# A minibinder for a Pasteurellaceae beta-lactamase

The target was a protein annotated as a beta-lactamase from Pasteurellaceae, possibly just one domain of it. Its binding site spanned several helices and their connecting loops.

Target sequence: MNLKKSILIALLSFGIVQSTLAETDTERFNRALQFIKQQNYSDAFPLFKQLAEQGDANAQHNLGLMYEYGDGITQNDQQAVYWYTKAAEQGYANAQNNLGLMYTDGGKGITQNYKQAVYWYTKAAEQGYANAQYNLGVMYANGQGVQRNVSKAKQYYRLACDNGLNIGCQTYAKLDKKGIK

Starting minibinder, 92 residues: MYISARFNPADFGSRLGADEASGLRFRVRLNLDDGTLILSRAGPYDDDDDDDDDGDDYEIQLSADEVDELRAMSDDELFEFFLDAAVEVALR

Predicted complex (target, then binder):
């Protein structure tokens, strides 16, 4: 009786508890977000890294943010671009916009490239992402990576405005007041 | 002409305590041709149910004289100017 009970307790403790405590990918993601809300970036980082390596586009975008801002890991623009690119290639509009910003600004180990910025902003803008519509408008207004076209910039600012971005509305109104068609 | 800078929580250490600086992420963009200064607070981390409304951008219209002062600044002076502008927005 004593030996059988000890074996049963060990099997239950080791096998069943581990099986019933298995964390889903969704639960792991939400736990990482809870660590972010607590400003516990060092505990959030390994969870997002695991999910990003498995191909989760949202985790890849969030890992890119952690590298861009140095949250729970040493700040690194090259790693931020790497993970944003992974998420952007999966069609994640937030990452496409942030990748466009990285190429607009340049960084340590990231050569400024307005044509790449326009490419990624265009992808996000086509999905209706208001920040990318605004940023693409800025590229057209300044002729950065595209031939300068203030009328096309005005159209993109209107799209951003219509999608809820207040600065899009303000910039559109400035150009409209100046008589830009 | 287009100038930009990014500010991470560590950059605020000379102006704000660690708790006040925590989570502050700014992108500052200046169009020297029209004097438009834009401060964008980076949005929160995405979740499964998040919308894509990233919070407020703040636009400041600079005068021609203010733009001329900025053109004359060193890179370090510009960094400090943009950092001070970001702190003013963050304390609202």
């Amino acid at each position: 009786m004593n030996l059988k009970k000890s074996i049963l307790i060990a099997l239950l403790s080791f096998g069943i508890v581990q099986s019933t405590l298995a964390e889903t990918d969704t639960e792991r993601f939400n736990r990482a977000l809870q660590f972010i809300k607590q400003q516990n970036y060092s505990d959030a980082f390994p969870l997002f890294k695991q999910l990003a390596e498995q191909g989760d586009a949202n985790a890849q975008h969030n890992l890119g943010l952690m590298y861009e801002y140095g949250d729970g890991i040493t700040q690194n623009d090259q790693q931020a671009v790497y993970w944003y690119t992974k998420a952007a290639e999966q069609g994640y509009a937030n990452a496409q916009n942030n990748l466009g910003l990285m190429y607009t600004d340049g960084g340590k180990g990231i050569t400024q490239n307005y044509k790449q910025a326009v490419y990624w902003y265009t992808k996000a803008a086509e999905q209706g992402y208001a920040n990318a519509q605004y940023n693409l408008g800025v590229m057209y207004a300044n002729g950065q990576g595209v031939q300068r076209n203030v009328s096309k910039a005005k159209q993109y600012y209107r799209l951003a405005c219509d999608n809820g971005l207040n600065i899009g509305c303000q910039t559109y109104a400035k150009l409209d007041k100046k008589g830009i068609k | 002409m287009y100038i930009s800078a990014r500010f991470n929580p560590a950059d605020f250490g000379s102006r704000l305590g660690a708790d006040e600086a925590s989570g502050l992420r700014f992108r500052v963009r200046l169009n020297l041709d029209d004097g438009t200064l834009i401060l964008s607070r980076a949005g929160p981390y995405d979740d499964d149910d998040d919308d894509d409304d990233d919070g407020d951008d703040y636009e400041i219209q600079l005068s021609a004289d203010e733009v001329d002062e900025l053109r004359a600044m060193s890179d370090d002076e510009l960094f400090e100017f943009f950092l001070d502008a970001a702190v003013e927005v963050a304390l609202r």

The site included an acidic patch (Glu68, Asp71, Asp77 and Asp105), a largely nonpolar surface (Leu33, Ile36, Leu65 and Met66), and a further patch around Tyr134 and Ile167.

All structures and binding outcomes here were computed by a prediction model, not measured. Each variant was compared with its parent, the best design up to that point.

## The strands facing the acidic patch

The first swap, S4R, was predicted to bind worse. In the binder's first strand, Ser4 had hydrogen-bonded to target Asp105. Arginine might seem a natural partner for that acid, but the model could no longer place the binder reliably. The longer side chain may not have fitted.

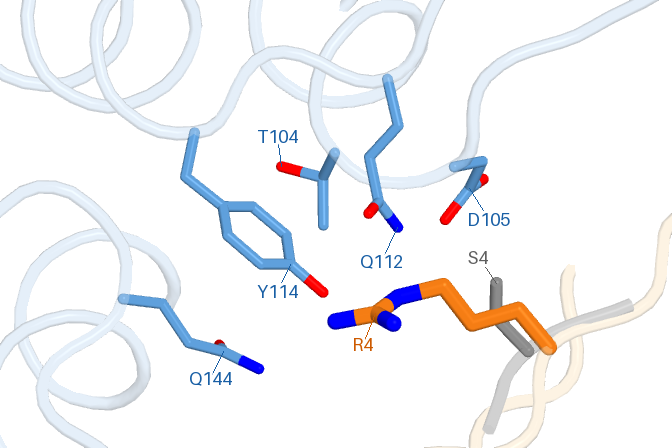
S4R near target Thr104, Asp105 and Tyr114, with the old side chain gray, the new one orange and target residues blue. Each close-up shows one of several predicted models, with close polar atoms joined by dashes; only those that persist from model to model count as bonds in the text.

With R27E/D52E/E59D, computed binding went down, and the pose became uncertain. Binder Arg27, in the second strand, had formed salt bridges with target Glu68 and Asp105 and rested against Leu101. Binder Glu59, in the fourth strand, had paired with target Lys174, while loop residue Asp52 had no steady partner. Reversing a charge beside two acids was the likeliest cause, though that swap was not tested alone.

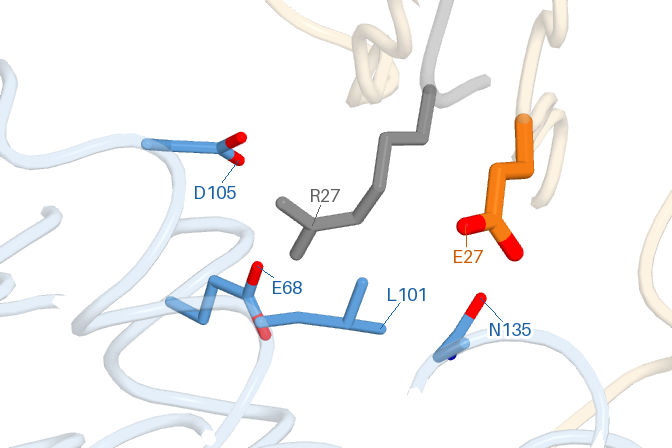
R27E beside target Glu68, Leu101, Asp105 and Asn135.

## The aspartate-rich loop and the binder's arginines

G43P made the design more likely to bind, by the model, and this variant became the parent. Neither glycine nor proline at this loop position held a steady contact with the target, so the contacts did not explain the gain. Proline restricts the backbone and may have steadied the nearby binder residues Ala42 and Tyr45, which did touch the target.

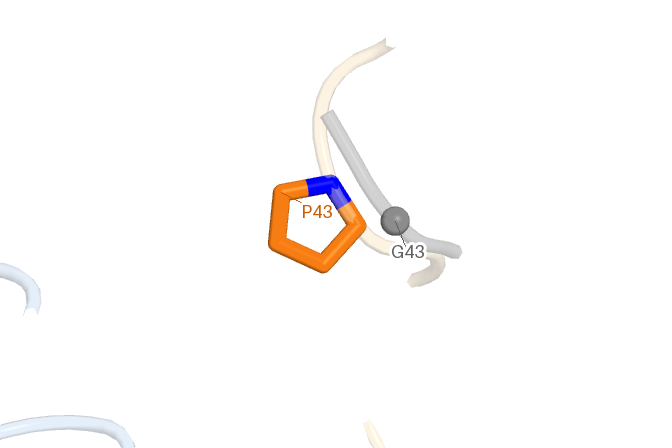
G43P in the binder, with no target residue close enough to draw.

D52S left computed binding about the same and was not kept. Neither side chain made a lasting contact from this loop position, suggesting that its charge mattered little.

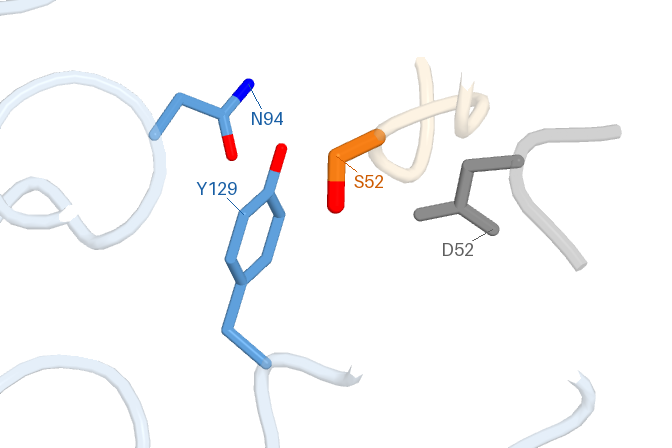
D52S near target Asn94 and Tyr129, with the old binder laid onto the new pose.

The variant S4E/G13Q/G23P was predicted to bind far worse, and the model found no dependable arrangement for the complex. S4E put a larger, acidic residue where serine had bonded to target Asp105, so crowding or repulsion was plausible. Binder Gly13, in the first helix, had no steady contact, and Gly23, in a loop, only grazed target Tyr41. Replacing either glycine could still have strained the fold.

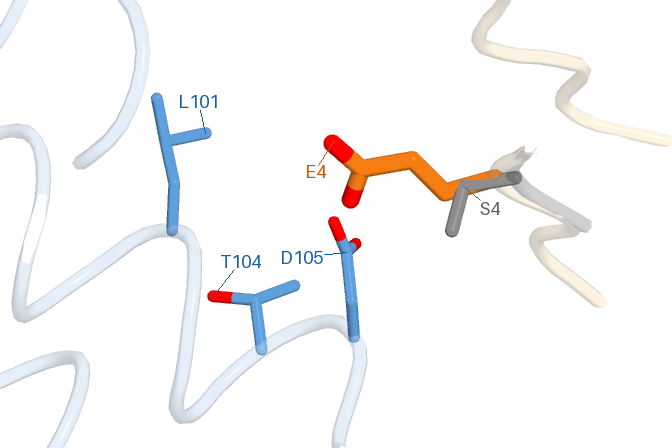
S4E near target Leu101, Thr104 and Asp105, with the variant laid onto the earlier pose.

For R6S/R25P/D47N, computed binding fell sharply. In the parent, first-strand Arg6 formed salt bridges with target Glu68 and Asp77, loop residue Arg25 formed one with target Asp71, and both leaned on target Tyr69. Binder Asp47 lay against target Leu33. The variant could not be placed with confidence, probably because it had lost two positive charges facing the acidic patch.

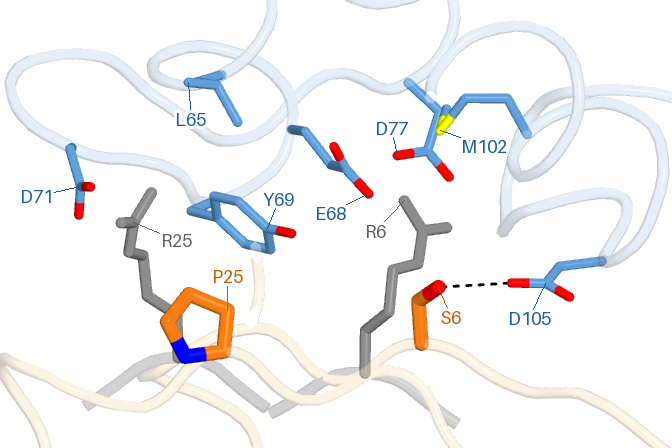
R6S and R25P among target Glu68, Tyr69, Asp71 and Asp77.

D53N made no appreciable difference to predicted binding, so the parent stayed. Binder Asp53 had no regular partner, and the neutral asparagine merely brushed target Gly164 and Leu165, apparently too lightly to matter.

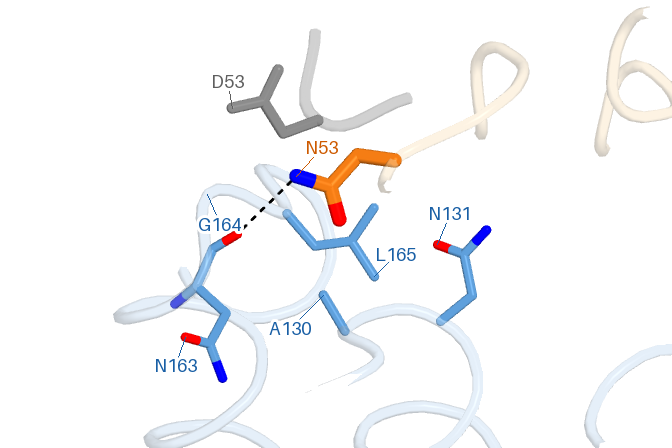
D53N near target Gly164 and Leu165, with the old binder laid onto the new pose.

R6Y/G23Y/R29T was much less likely to bind, by the model, and its pose was unresolved. Tyrosine could not reproduce the salt bridges of binder Arg6, and threonine was probably too short to reach target Asn135 as second-strand Arg29 had. G23Y also added bulk near target Tyr41. Any of these could have contributed.

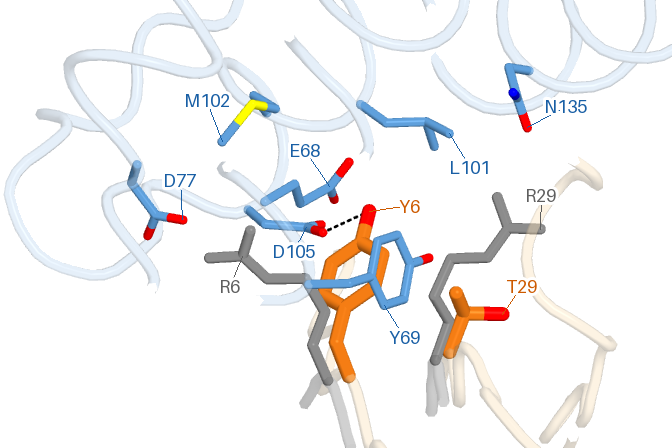
R6Y and R29T with target Glu68, Asp77, Asp105 and Asn135.

After R27N/Y45A/D47H, computed binding dropped steeply, leaving no trustworthy pose. Binder Tyr45 had nestled against target Ile36, Asn62, Leu65 and Met66 while hydrogen-bonding to Asp71. Alanine offers neither the ring nor the hydroxyl for that role. The binder also lost Arg27's charge and changed the residue facing target Leu33, so the cost could not be assigned to one swap.

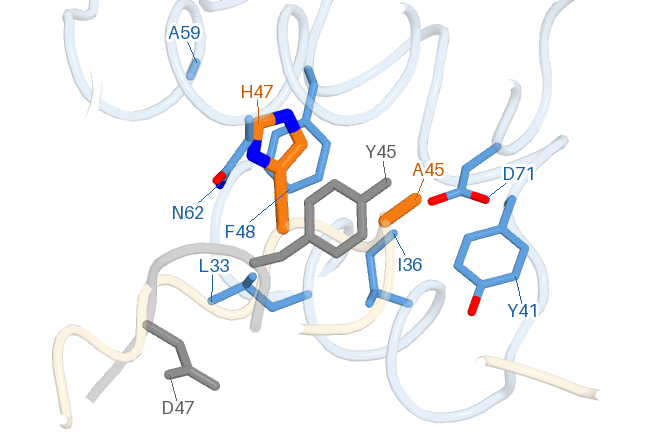
Y45A and D47H near target Leu33, Ile36, Asn62 and Asp71, with the variant laid onto the earlier pose.

R27L/D46E/D47E was predicted to bind worse, and its placement was uncertain. Leucine might have suited target Leu101, but could not pair with the neighboring acids as binder Arg27 had. In the loop, binder Asp46 had hydrogen-bonded to target Tyr92 and, through its backbone, to Asn62, while binder Asp47 touched target Leu33. Glutamates preserved those charges but may have been too long.

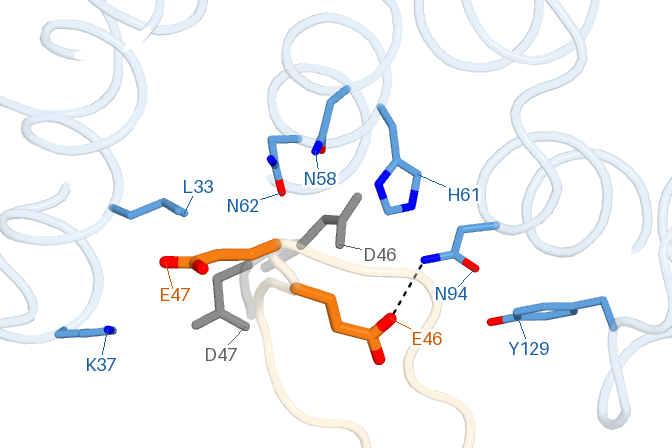
D46E and D47E near target Leu33, Asn58, Asn62 and Asn94.

With F7M/D46G/D50G, computed binding went up, and all three swaps were carried forward. Binder Gly46 kept the backbone hydrogen bond to target Asn62, although the bond to target Tyr92 disappeared, as did binder Asp47's contact with target Leu33. In the first strand, Met7 skimmed target Tyr69 just as phenylalanine had, and binder position 50 still lacked a steady partner. No new contact explained the gain. A more flexible, less negative loop may have sat more comfortably on this partly acidic site.

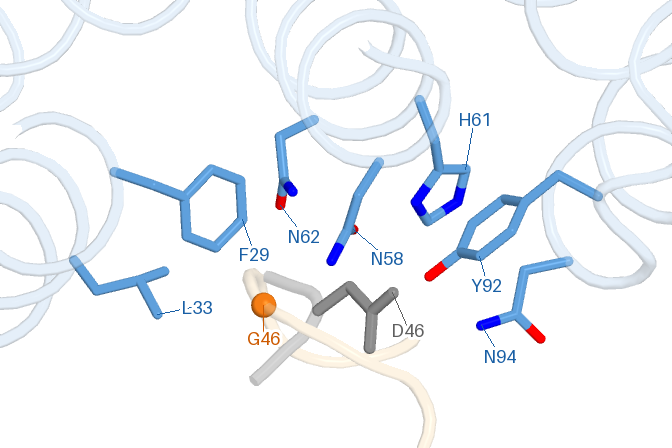
D46G near target Asn62, Tyr92 and Asn94.

D52S, tried on this new parent, was predicted to bind about equally well and was set aside. The position still had no lasting contact. Elsewhere, binder Tyr2 met target Thr104 and binder Asp48 hydrogen-bonded to target Asn94, without evident benefit.

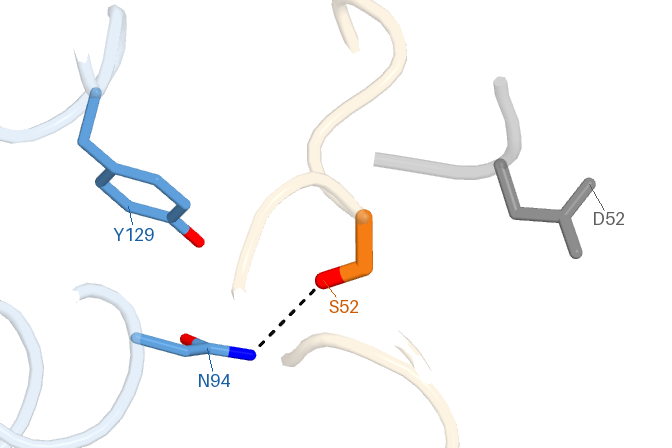
D52S beside target Asn94 and Tyr129, with the old binder overlaid on the new pose.

## The strands facing target Tyr134 and Ile167

T36A/D52S/D57I was predicted to bind far better and became the parent. In the fourth strand, Asp57 had touched only target Ile167, whereas Ile57 fitted against target Asn131, Tyr134, Leu165 and Ile167. A branched hydrocarbon suits this mostly nonpolar patch and avoids the cost of burying a charge. T36A removed a faint third-strand contact with target Lys174, and binder Ser52 had no steady partner.

Elsewhere, binder Tyr2 gained packing against target Thr104 and Tyr114 and a hydrogen bond to Gln144. The binder gave up Ser4's hydrogen bond to target Asp105, Ile38's packing against target Tyr134 and Glu59's salt bridge to target Lys174, so these appeared dispensable. D57I was the most plausible source of the gain, but no variant isolated it.

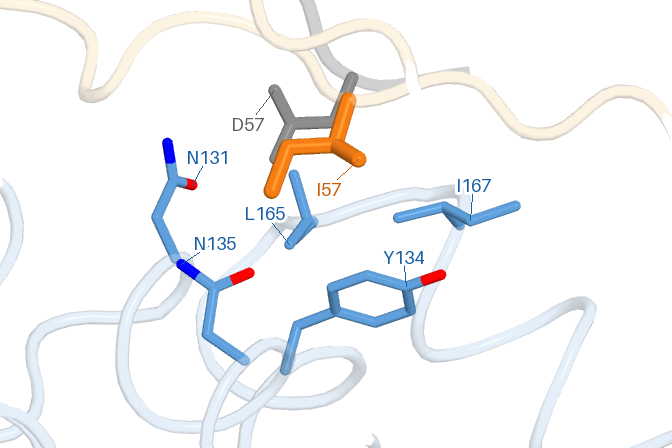
D57I among target Asn131, Tyr134, Leu165 and Ile167.

Under I38H, computed binding held level, and the swap was not adopted. Third-strand Ile38 had only grazed target Tyr134 and Val138, while histidine lay more fully against Tyr134. Binder Arg29 also left target Asn135 for Leu101 and Asp105, taking over a salt bridge from binder Arg27. The gains and losses may have cancelled.

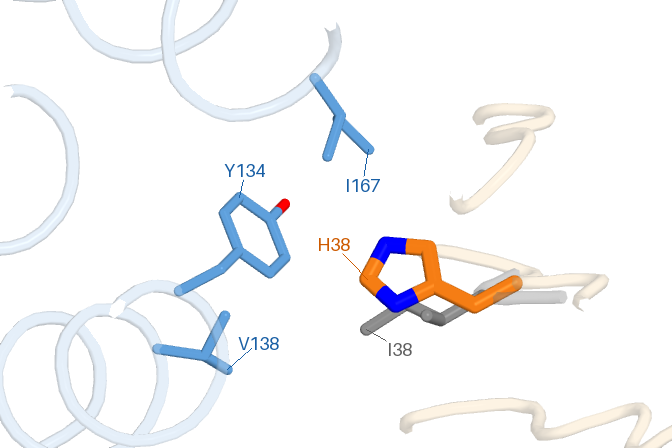
I38H beside target Tyr134, Val138 and Ile167.

## The strands facing target Tyr69 and Asp105

M7Y was about as likely to bind as the parent, by the model, and was not kept. Like methionine, tyrosine made only glancing contact with target Tyr69. A hydrogen bond from binder Asp54 to the backbone of target Ala130 was lost at little apparent cost.

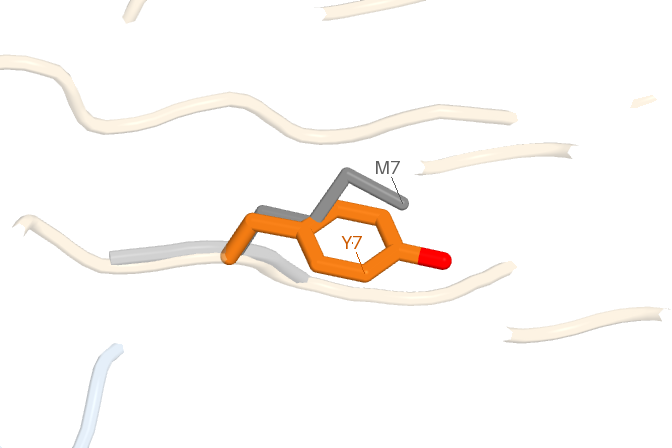
M7Y in the binder, with no target residue near enough to show.

M7F restored the starting residue and left predicted binding essentially unchanged, so methionine stayed. The light touch on target Tyr69 persisted, and the same Asp54 bond was lost. This suggested that the earlier gain from F7M/D46G/D50G had come mainly from one or both glycines.

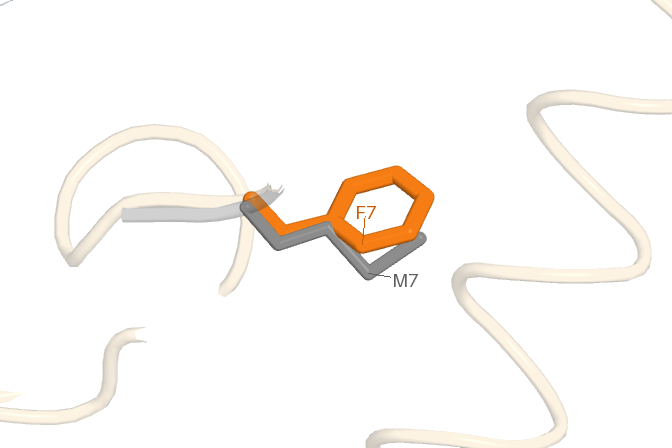
M7F in the binder, with no target residue within drawing range.

R29F lowered computed binding and was discarded. Phenylalanine settled against target Leu101, Thr104 and Asp105 but could not make arginine's hydrogen bond to Asn135. Binder Tyr2 also lost its packing against target Thr104 and its bond to Gln144. Hydrogen bonds gained by binder Ser4 and Asp54, to target Asp105 and Tyr129 respectively, apparently did not compensate. A nonpolar ring may have been a poor match for this partly polar spot.

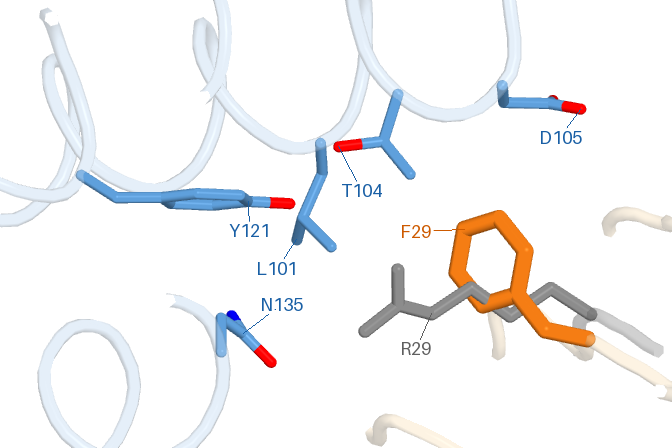
R29F among target Leu101, Thr104, Asp105 and Asn135.

## The whole interface

The best design combined F7M/T36A/G43P/D46G/D50G/D52S/D57I. It was predicted to bind far better than the start, with a confidently modelled interface.

Final sequence: MYISARMNPADFGSRLGADEASGLRFRVRLNLDDGALILSRAPPYGDDDGDSDDGDIYEIQLSADEVDELRAMSDDELFEFFLDAAVEVALR

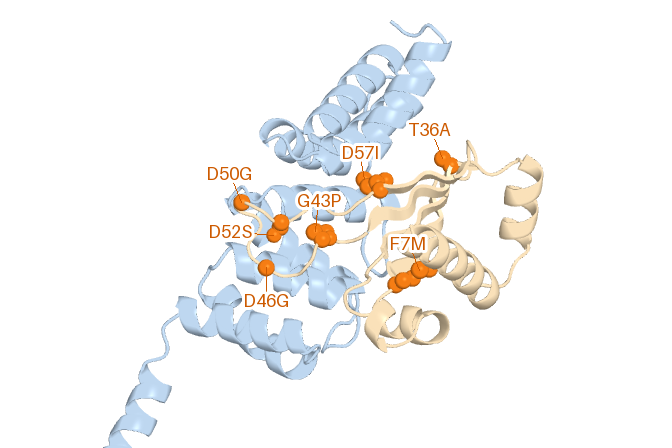
The final complex, with the target pale blue, the binder pale orange and side chains that differ from the start as orange spheres.

The predictions favored arginines at binder positions 6, 25 and 27 to meet the target's acidic patch, and another at 29 to reach target Asn135. They also favored substantial packing from binder Tyr45 against target Ile36, Leu65 and Met66, and from binder Ile57 against target Tyr134, Leu165 and Ile167, with binder Tyr2 adding contacts around target Tyr114. Apart from position 29, this evidence came from contacts and combined swaps.

In the long loop, the model preferred proline at 43 and a less acidic, more glycine-rich stretch that kept the backbone bond to target Asn62. Binder positions 7, 38, 52 and 53 tolerated the swaps tried. The predictions argued against long, charged side chains at binder position 4, against stripping Tyr45 of its ring, and against neutralizing or reversing the positive charges facing the acidic patch.